Designing a minibinder against a bacterial VapC family toxin

The binder covered a mostly helical face of a bacterial type II toxin-antitoxin VapC family toxin, where a patch of phenylalanine, leucine and valine side chains lay among charged residues. Every structure and outcome here was computationally predicted, and none was tested experimentally.

Target sequence: MKRCTLDTNIISAFLKKDLRVVRRVSDCLEYFDRLTINIISYYEILRGLKELGNEEKLRKFEEFVQENELVSIRKETVVKAAEIYAYLKKQGNLIEDADILMASIAIVEDLVLITNNIKHFERIEGLATENWLED

Starting binder: QQQTEEEEELERELERLERKKKLILYILDFLQDIIKYFEKGGPDPDDPEAKKELKEYKKLLKSLEALLKRVEKLEEELREELERQQQQ

Here is the predicted structure of the unmutated complex.
Amino acid sequence: MKRCTLDTNIISAFLKKDLRVVRRVSDCLEYFDRLTINIISYYEILRGLKELGNEEKLRKFEEFVQENELVSIRKETVVKAAEIYAYLKKQGNLIEDADILMASIAIVEDLVLITNNIKHFERIEGLATENWLED
Amino acid sequence: QQQTEEEEELERELERLERKKKLILYILDFLQDIIKYFEKGGPDPDDPEAKKELKEYKKLLKSLEALLKRVEKLEEELREELERQQQQ
């Protein structure tokens, strides 16, 4: 089984106890000691929780993140993101910077990107994706 | 100072297992809460999909409890090995 990183929607589904995601996370723990959380998804969840103002949910989320691997952006990630941006813009298929950066992290760190929006990422060469919100 | 390299490796593995235990416990807490919700009549108790989901949550709970026991056993073994290393 290859290491994976969860996009923002999948992490949100996990925090809401979606059975499909909880099952897949549990299966991963048979092979890995922790999940891999990318810094972009961390930021997007964190900003939403800070806007909500629910300190208990924020504390629980931070505990979850602290027990897992957090993967950030390094120079190689930025270079990859710029390459993806240029390619997608030239093809008329530009997506948001957050998604480009998330894909770049997955590629550079050799992770499968878990997302419920496969079509969003399908044109990015070298990116492996899976959808955990399927039956 | 030099023989502490083996002790440091064992300590790093114990820290890794402690984090894994905390993550397993985090998920077990999720499952226990939602199982209680279902058993107290949360969704329609006569809904076939709700009954199917409850069964799957209980199956996951048992699987993670078994994993937790395996992790705890490995942790105990590593602590005993660390103690032996510290005695020479």
């Amino acid at each position: 089984m290859k290491r994976c990183t969860l996009d923002t929607n999948i992490i949100s589904a996990f925090l809401k106890k979606d059975l499909r995601v909880v099952r897949r996370v549990s299966d991963c723990l048979e092979y890995f000691d922790r999940l891999t959380i990318n810094i972009i998804s961390y930021y997007e969840i964190l900003r939403g929780l800070k806007e909500l103002g629910n300190e208990e949910k924020l504390r629980k989320f931070e505990e979850f993140v602290q027990e897992n691997e957090l993967v950030s952006i390094r120079k190689e990630t930025v270079v990859k993101a710029a390459e993806i941006y240029a390619y997608l813009k030239k093809q008329g298929n530009l997506i948001e910077d957050a998604d480009i950066l998330m894909a770049s992290i997955a590629i550079v760190e050799d992770l499968v990107l878990i997302t419920n929006n496969i079509k969003h990422f399908e044109r990015i060469e070298g990116l492996a994706t899976e959808n955990w919100l399927e039956d | 100072q030099q023989q502490t390299e083996e002790e440091e490796e064992l300590e790093r593995e114990l820290e890794r297992l402690e984090r894994k235990k905390k993550l397993i416990l985090y998920i077990l807490d999720f499952l226990q809460d939602i199982i209680k919700y279902f058993e107290k009549g949360g969704p329609d108790p006569d809904d076939p999909e709700a009954k199917k989901e409850l069964k799957e949550y209980k199956k996951l709970l048992k699987s993670l409890e078994a994993l937790l026991k395996r992790v705890e056993k490995l942790e105990e073994e590593l602590r005993e090995e660390l103690e032996r290393q510290q005695q020479q």

The starting design, the first lead, had 88 residues and met the target with two helices. Substitutions are always in the binder.

1. The first design had aspartate in place of Arg16, which had grazed target Asp33, and methionine in place of Glu53, which had rested on target Leu19. It was predicted to bind about as well as the start and was not kept. Asp16 sat near the like charge of target Asp33 and Met53 made no lasting contact, so neither original contact seemed essential.

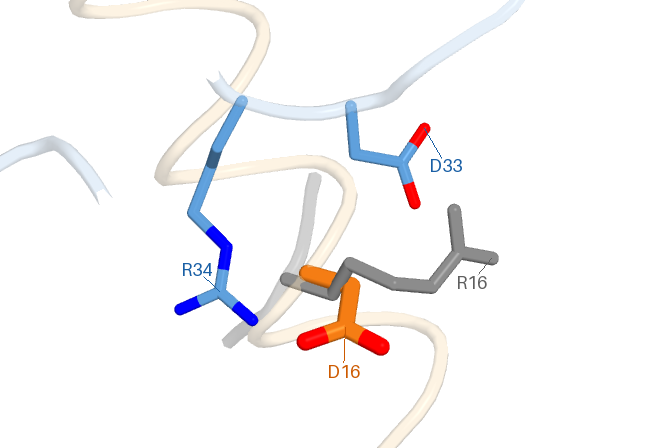
Aspartate in place of Arg16 near target Asp33 and Arg34, with the old side chain gray, the new one orange and target residues blue. Here and below, any dashes link polar atoms that lie close in one sampled model; some don't hold up in repeat predictions, and the text doesn't count them.

2. Phenylalanine went in place of Ile27, which had touched target Phe14, and lysine in place of Leu67, which had touched target Leu29. This design was predicted to bind worse. Phe27 extended to target Val25 and Leu29, while Lys67 hydrogen-bonded to the Leu29 backbone and paired with Glu30. Added contacts did not explain the decline; crowding at 27 or a charge beside hydrophobic Leu29 might.

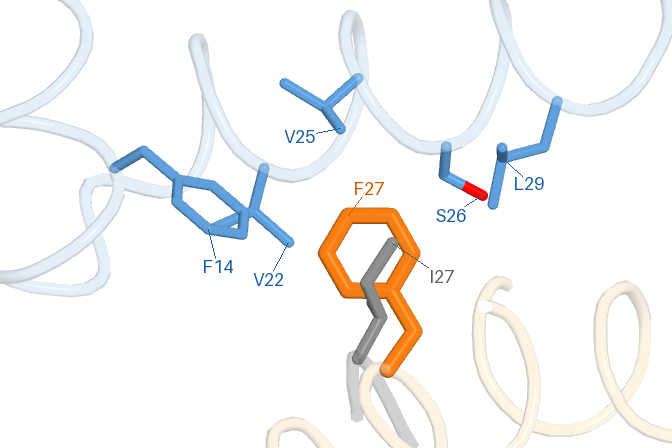
Phenylalanine in place of Ile27, with target Phe14, Val25 and Leu29.

3. This design carried methionine in place of Tyr26, which had lain against target Phe14 and Phe64, and glutamate in place of Tyr37, which had no stable target contact. It was predicted to bind better and became the current lead, carrying both substitutions forward. Met26 kept both phenylalanine contacts, and Glu37 stayed clear of the target. A flexible hydrophobic chain may have fitted the rings more easily, though the two changes were never separated.

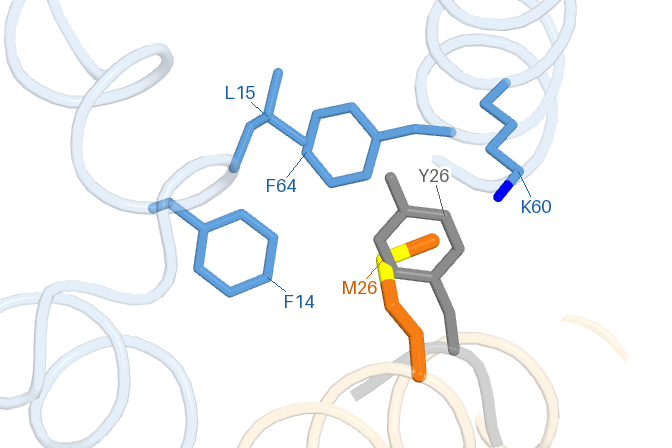
Methionine in place of Tyr26, with target Phe14 and Phe64.

4. Leucine was put in place of both Ile27, on target Phe14, and Phe30, on target Phe14 and Lys17. Predicted binding hardly moved, and the lead stood. Both leucines kept those contacts, with Leu27 adding target Val25 and Ser26, and Leu30 adding Val22. This part of the patch apparently needed no aromatic ring from the binder.

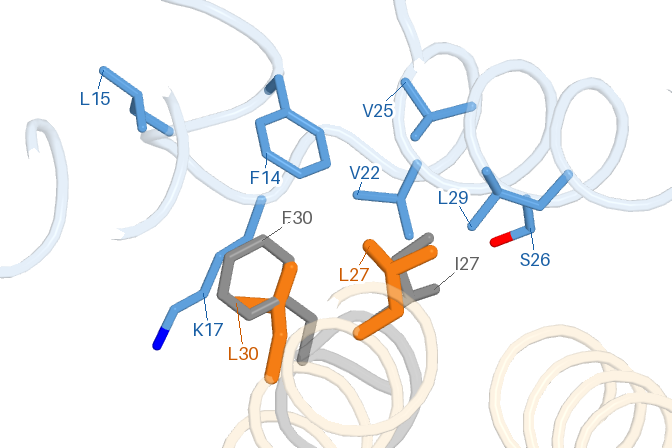
Leucine in place of Ile27 and Phe30, with target Phe14, Lys17, Val22, Val25 and Ser26.

5. Next came tyrosine in place of Leu23, which had touched target Leu29 and Phe64, and valine in place of Tyr57, which had touched target Leu19. The design was predicted to bind much like the current lead, which stayed. Tyr23 left target Phe64 for Arg34, Leu35 and a hydrogen bond to Asn68, while Val57 still reached Leu19. Gains and losses may have cancelled.

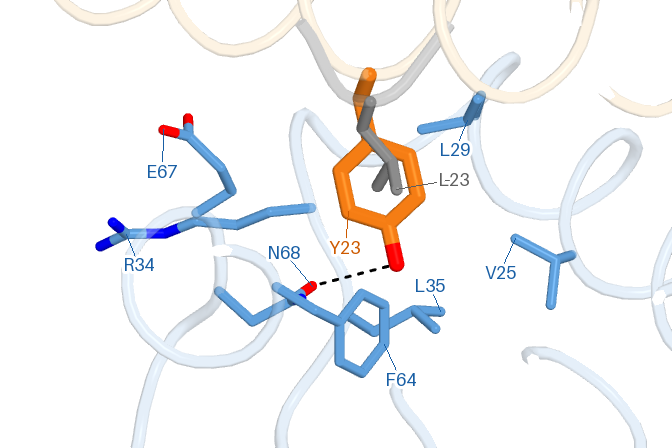
Tyrosine in place of Leu23, with target Leu29, Arg34, Leu35, Phe64 and Asn68.

6. Phenylalanine in place of Leu23, the neighbor of target Leu29 and Phe64, accompanied histidine in place of Arg70, which had formed a salt bridge with target Glu30. The pair was predicted to bind worse. Phe23 spread across target Phe14, Val25, Leu29, Arg34 and Leu35, but His70 lost hold of the target. Since a ring at 23 had just been tolerated, the missing salt bridge was the likelier cause.

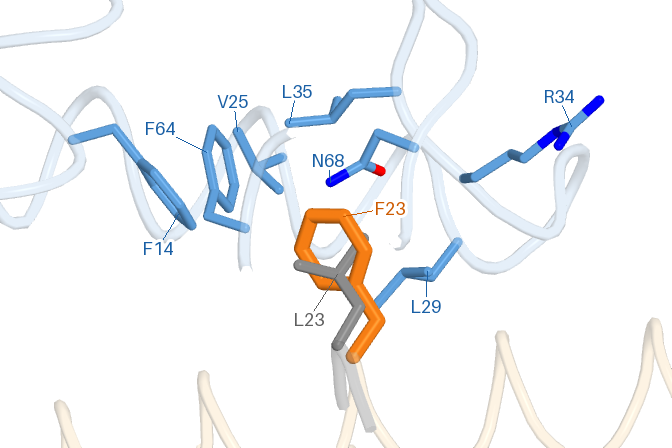
Phenylalanine in place of Leu23, with target Phe14, Val25, Leu29, Arg34 and Leu35.

7. The design had valine in place of Leu31, which had leaned on target Val22, and serine in place of binder Asp33, the salt-bridge partner of target Lys17. No real change in binding was predicted, and neither was kept. Val31 only brushed target Val22, and Ser33 hydrogen-bonded to Lys17. That salt bridge, probably exposed to water, seemed to contribute little.

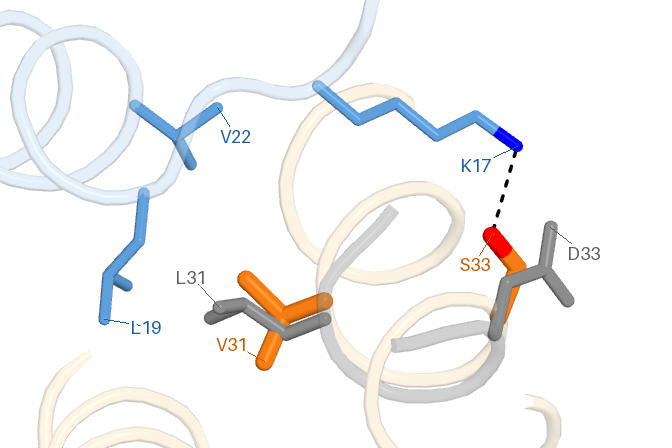
Valine in place of Leu31 and serine in place of Asp33, with target Lys17 and Val22.

8. Isoleucine went in place of Lys22 and proline in place of Arg70, residues that had formed salt bridges with target Glu67 and Glu30, respectively. The result was predicted to bind worse than the current lead. Ile22 still touched target Glu67 but offered no charge, and Pro70 made no lasting contact. Either lost bridge could have mattered, and proline may also have distorted the second helix.

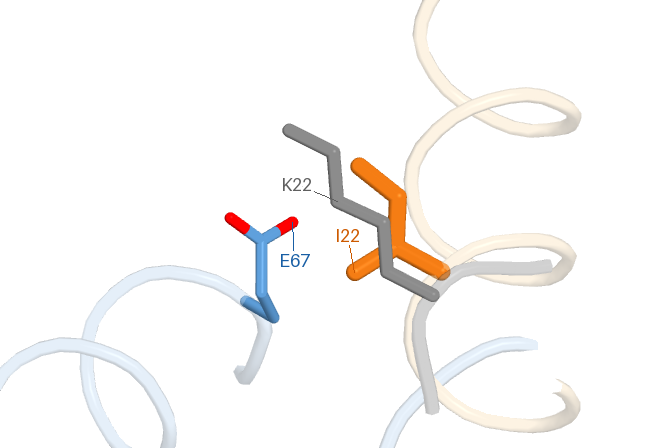
Isoleucine in place of Lys22, with target Glu67.

9. Methionine was tried in place of Leu23, on target Leu29 and Phe64, with threonine in place of Leu31, on target Val22. Binding was predicted to stay about level, leaving the lead unchanged. Met23 held both contacts and added target Leu35 and Asn68, while Thr31 scarcely reached Val22. As with valine, shortening residue 31 appeared to cost little.

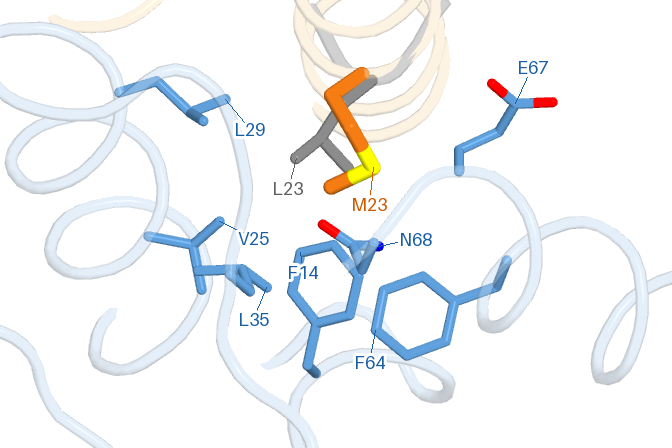
Methionine in place of Leu23, with target Leu29, Leu35, Phe64 and Asn68.

10. Arginine was put in place of Lys20, which had hydrogen-bonded to the target's Leu29 backbone and paired with its Asp33, and serine in place of Leu67, which had covered target Leu29 and Glu30. This design was predicted to bind far worse. Arg20 kept the backbone bond but moved its salt bridge to target Glu30, and Ser67 only hydrogen-bonded to Glu30. Uncovering Leu29 and losing the pairing with target Asp33 may both have hurt.

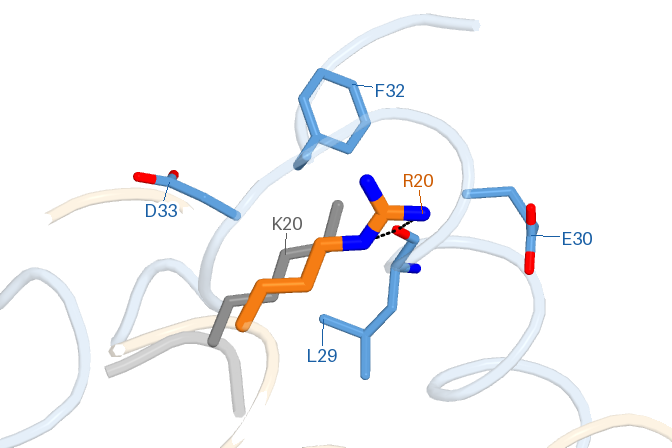
Arginine in place of Lys20, with target Leu29, Glu30 and Asp33.

11. Arginine in place of Lys20, the partner of target Leu29 and Asp33, was now combined with glutamine in place of Arg70, the partner of target Glu30. The combination was predicted to bind worse. Arg20 kept the backbone bond without a salt bridge, and Gln70 did not engage the target. Each replacement of Arg70 had accompanied a decline, suggesting that target Glu30 needed a positive partner, though none was tested alone.

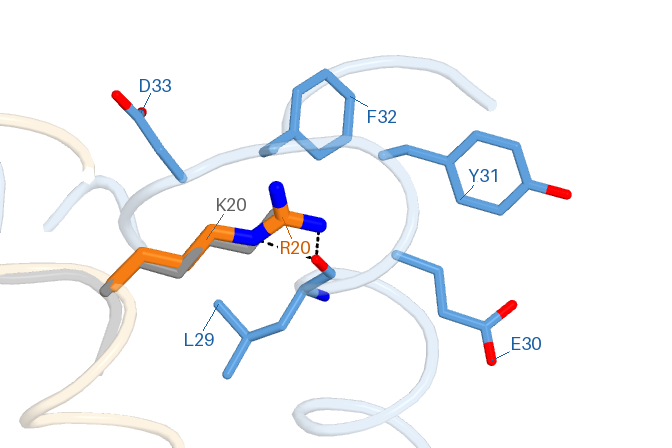
Arginine in place of Lys20, with target Leu29 and Asp33.

12. This design had phenylalanine in place of Tyr57, on target Leu19, and lysine in place of Leu67, on target Leu29 and Glu30. It was predicted to bind worse than the current lead. Phe57 preserved its contact, whereas Lys67 retained only a hydrogen bond to the target's Leu29 backbone. Valine had been tolerated at 57 and every polar residue at 67 had accompanied a decline, so losing the leucine was the likelier cause.

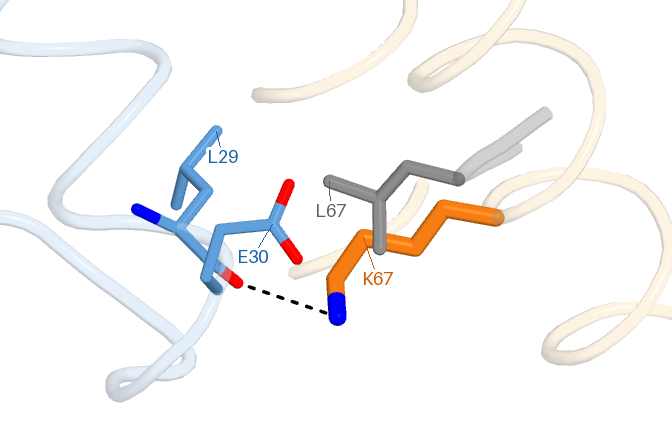
Lysine in place of Leu67, with target Leu29 and Glu30.

13. Arginine went in place of binder Asp33, which had paired with target Lys17, and methionine in place of Leu64, which had rested on target Ser26. The design was predicted to bind about equally well and was set aside. Met64 kept its contact, and Arg33 merely skimmed target Lys17. Even reversing the charge was tolerated, again suggesting a dispensable salt bridge.

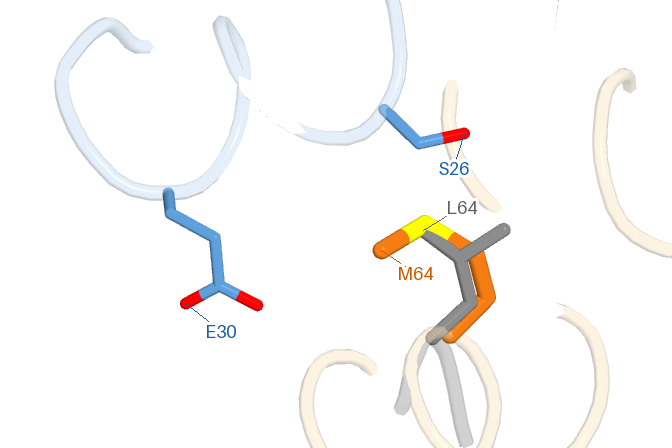
Methionine in place of Leu64, with target Ser26 and Glu30.

14. Tryptophan in place of Leu23, on target Leu29 and Phe64, came with aspartate in place of Ile34, which had lain along target Lys17. Together they were predicted to bind far worse. Trp23 touched much of the hydrophobic patch and hydrogen-bonded to target Asn68, and Asp34 paired with Lys17. However, binder Met26 lost target Phe64, and Lys20 lost its salt bridge. The large indole may have displaced its neighbors, or aspartate may have suited a formerly hydrophobic position poorly.

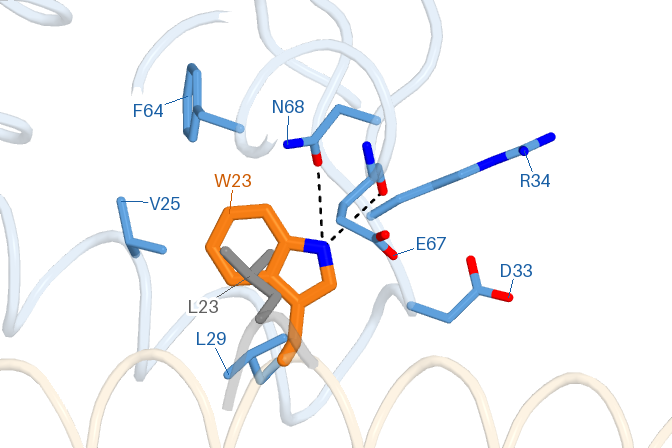
Tryptophan in place of Leu23, with target Val25, Leu29, Phe64 and Asn68.

15. Leucine was put in place of Met26, on target Phe14 and Phe64, and valine in place of Ile34, on target Lys17. Predicted binding was essentially unchanged, and the lead held. Leu26 touched only target Phe64, and Val34 stayed against Lys17. Both positions seemed to accept another aliphatic side chain.

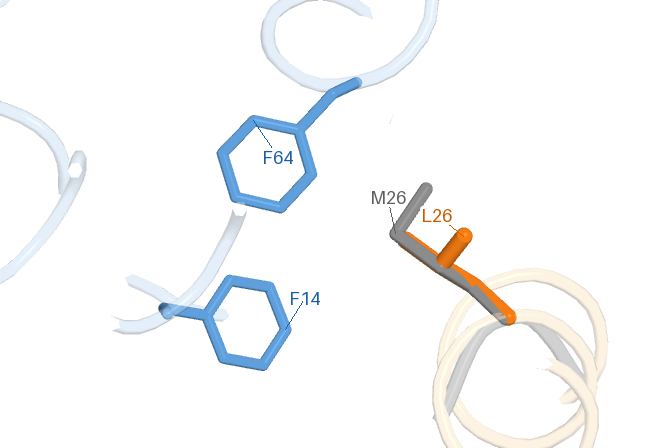
Leucine in place of Met26, with target Phe14 and Phe64.

16. The design had aspartate in place of Arg19, which had touched target Glu67 and sat near the like charge of target Arg34, and isoleucine in place of binder Asp33, the partner of target Lys17. It was predicted to bind better, and both substitutions entered the new lead. Asp19 formed a salt bridge with target Arg34, Ile33 only grazed Lys17, and binder Leu23 gained target Phe14 and Leu35. Turning repulsion into attraction was the plausible reason, although isoleucine's share was not isolated.

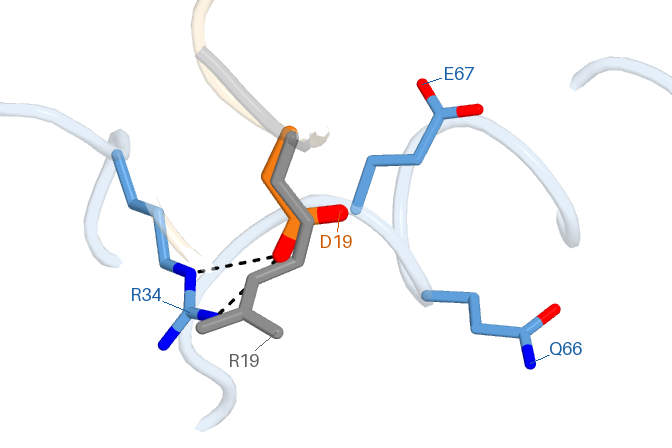
Aspartate in place of Arg19, with target Arg34 and Glu67.

17. Arginine went in place of Lys20, which had held target Leu29 and Asp33, and phenylalanine in place of Met26, which had touched target Phe14 and Phe64. This design was predicted to bind far worse. It gave no reliable bound structure, so contacts could not explain the result. Arginine at 20 had accompanied declines before, and a rigid ring at 26 may have added to the problem.

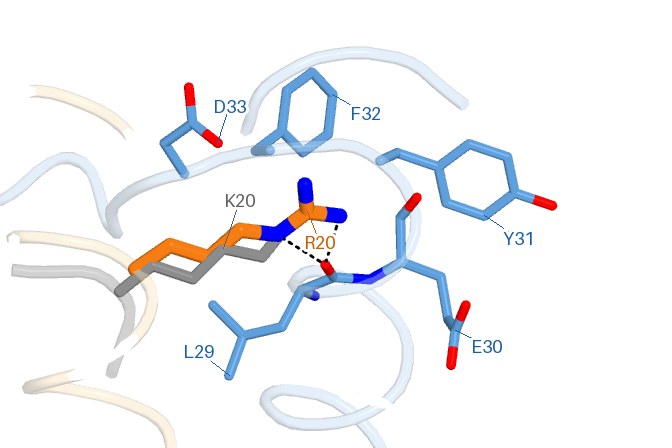
Arginine in place of Lys20, with target Leu29, Glu30 and Asp33.

The best overall was design 16, with Asp19, Met26, Ile33 and Glu37. It was predicted to bind far better than the start, with a confidently modelled interface.

Final binder: QQQTEEEEELERELERLEDKKKLILMILDFLQIIIKEFEKGGPDPDDPEAKKELKEYKKLLKSLEALLKRVEKLEEELREELERQQQQ

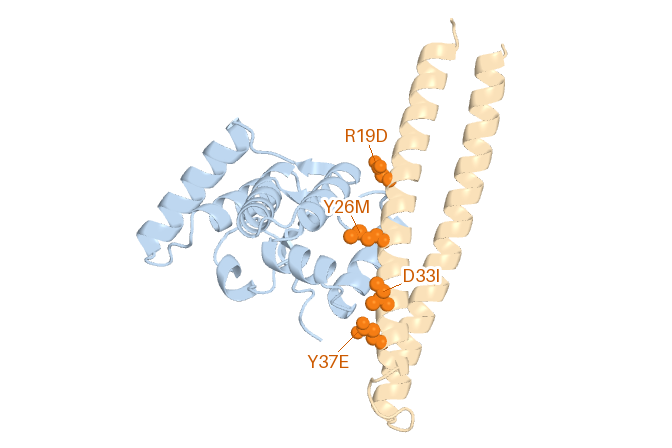
The final complex, with the target pale blue, the binder pale orange and side chains that differ from the start as orange spheres.

Substitutions always came in pairs, so preferences at single positions remained inferences. At the center, the predictions favored hydrophobic side chains at binder positions 23, 26, 27 and 30, over target Phe14, Val25, Leu29, Leu35 and Phe64. Methionine or leucine suited 26, and leucine also served at the others. On the second helix, they favored keeping Leu67 against target Leu29.

Around that patch, the predictions favored matched charges: binder Asp19 for target Arg34, Lys20 for target Asp33 and the Leu29 backbone, and Arg70 for target Glu30. Binder positions 31, 33 and 57 were permissive. They argued against arginine at 20, polar residues at 67 and removing Arg70, and more tentatively against tryptophan at 23, aromatic rings at 26 or 27, and aspartate at 34. Extra contacts alone did not reliably improve predicted binding.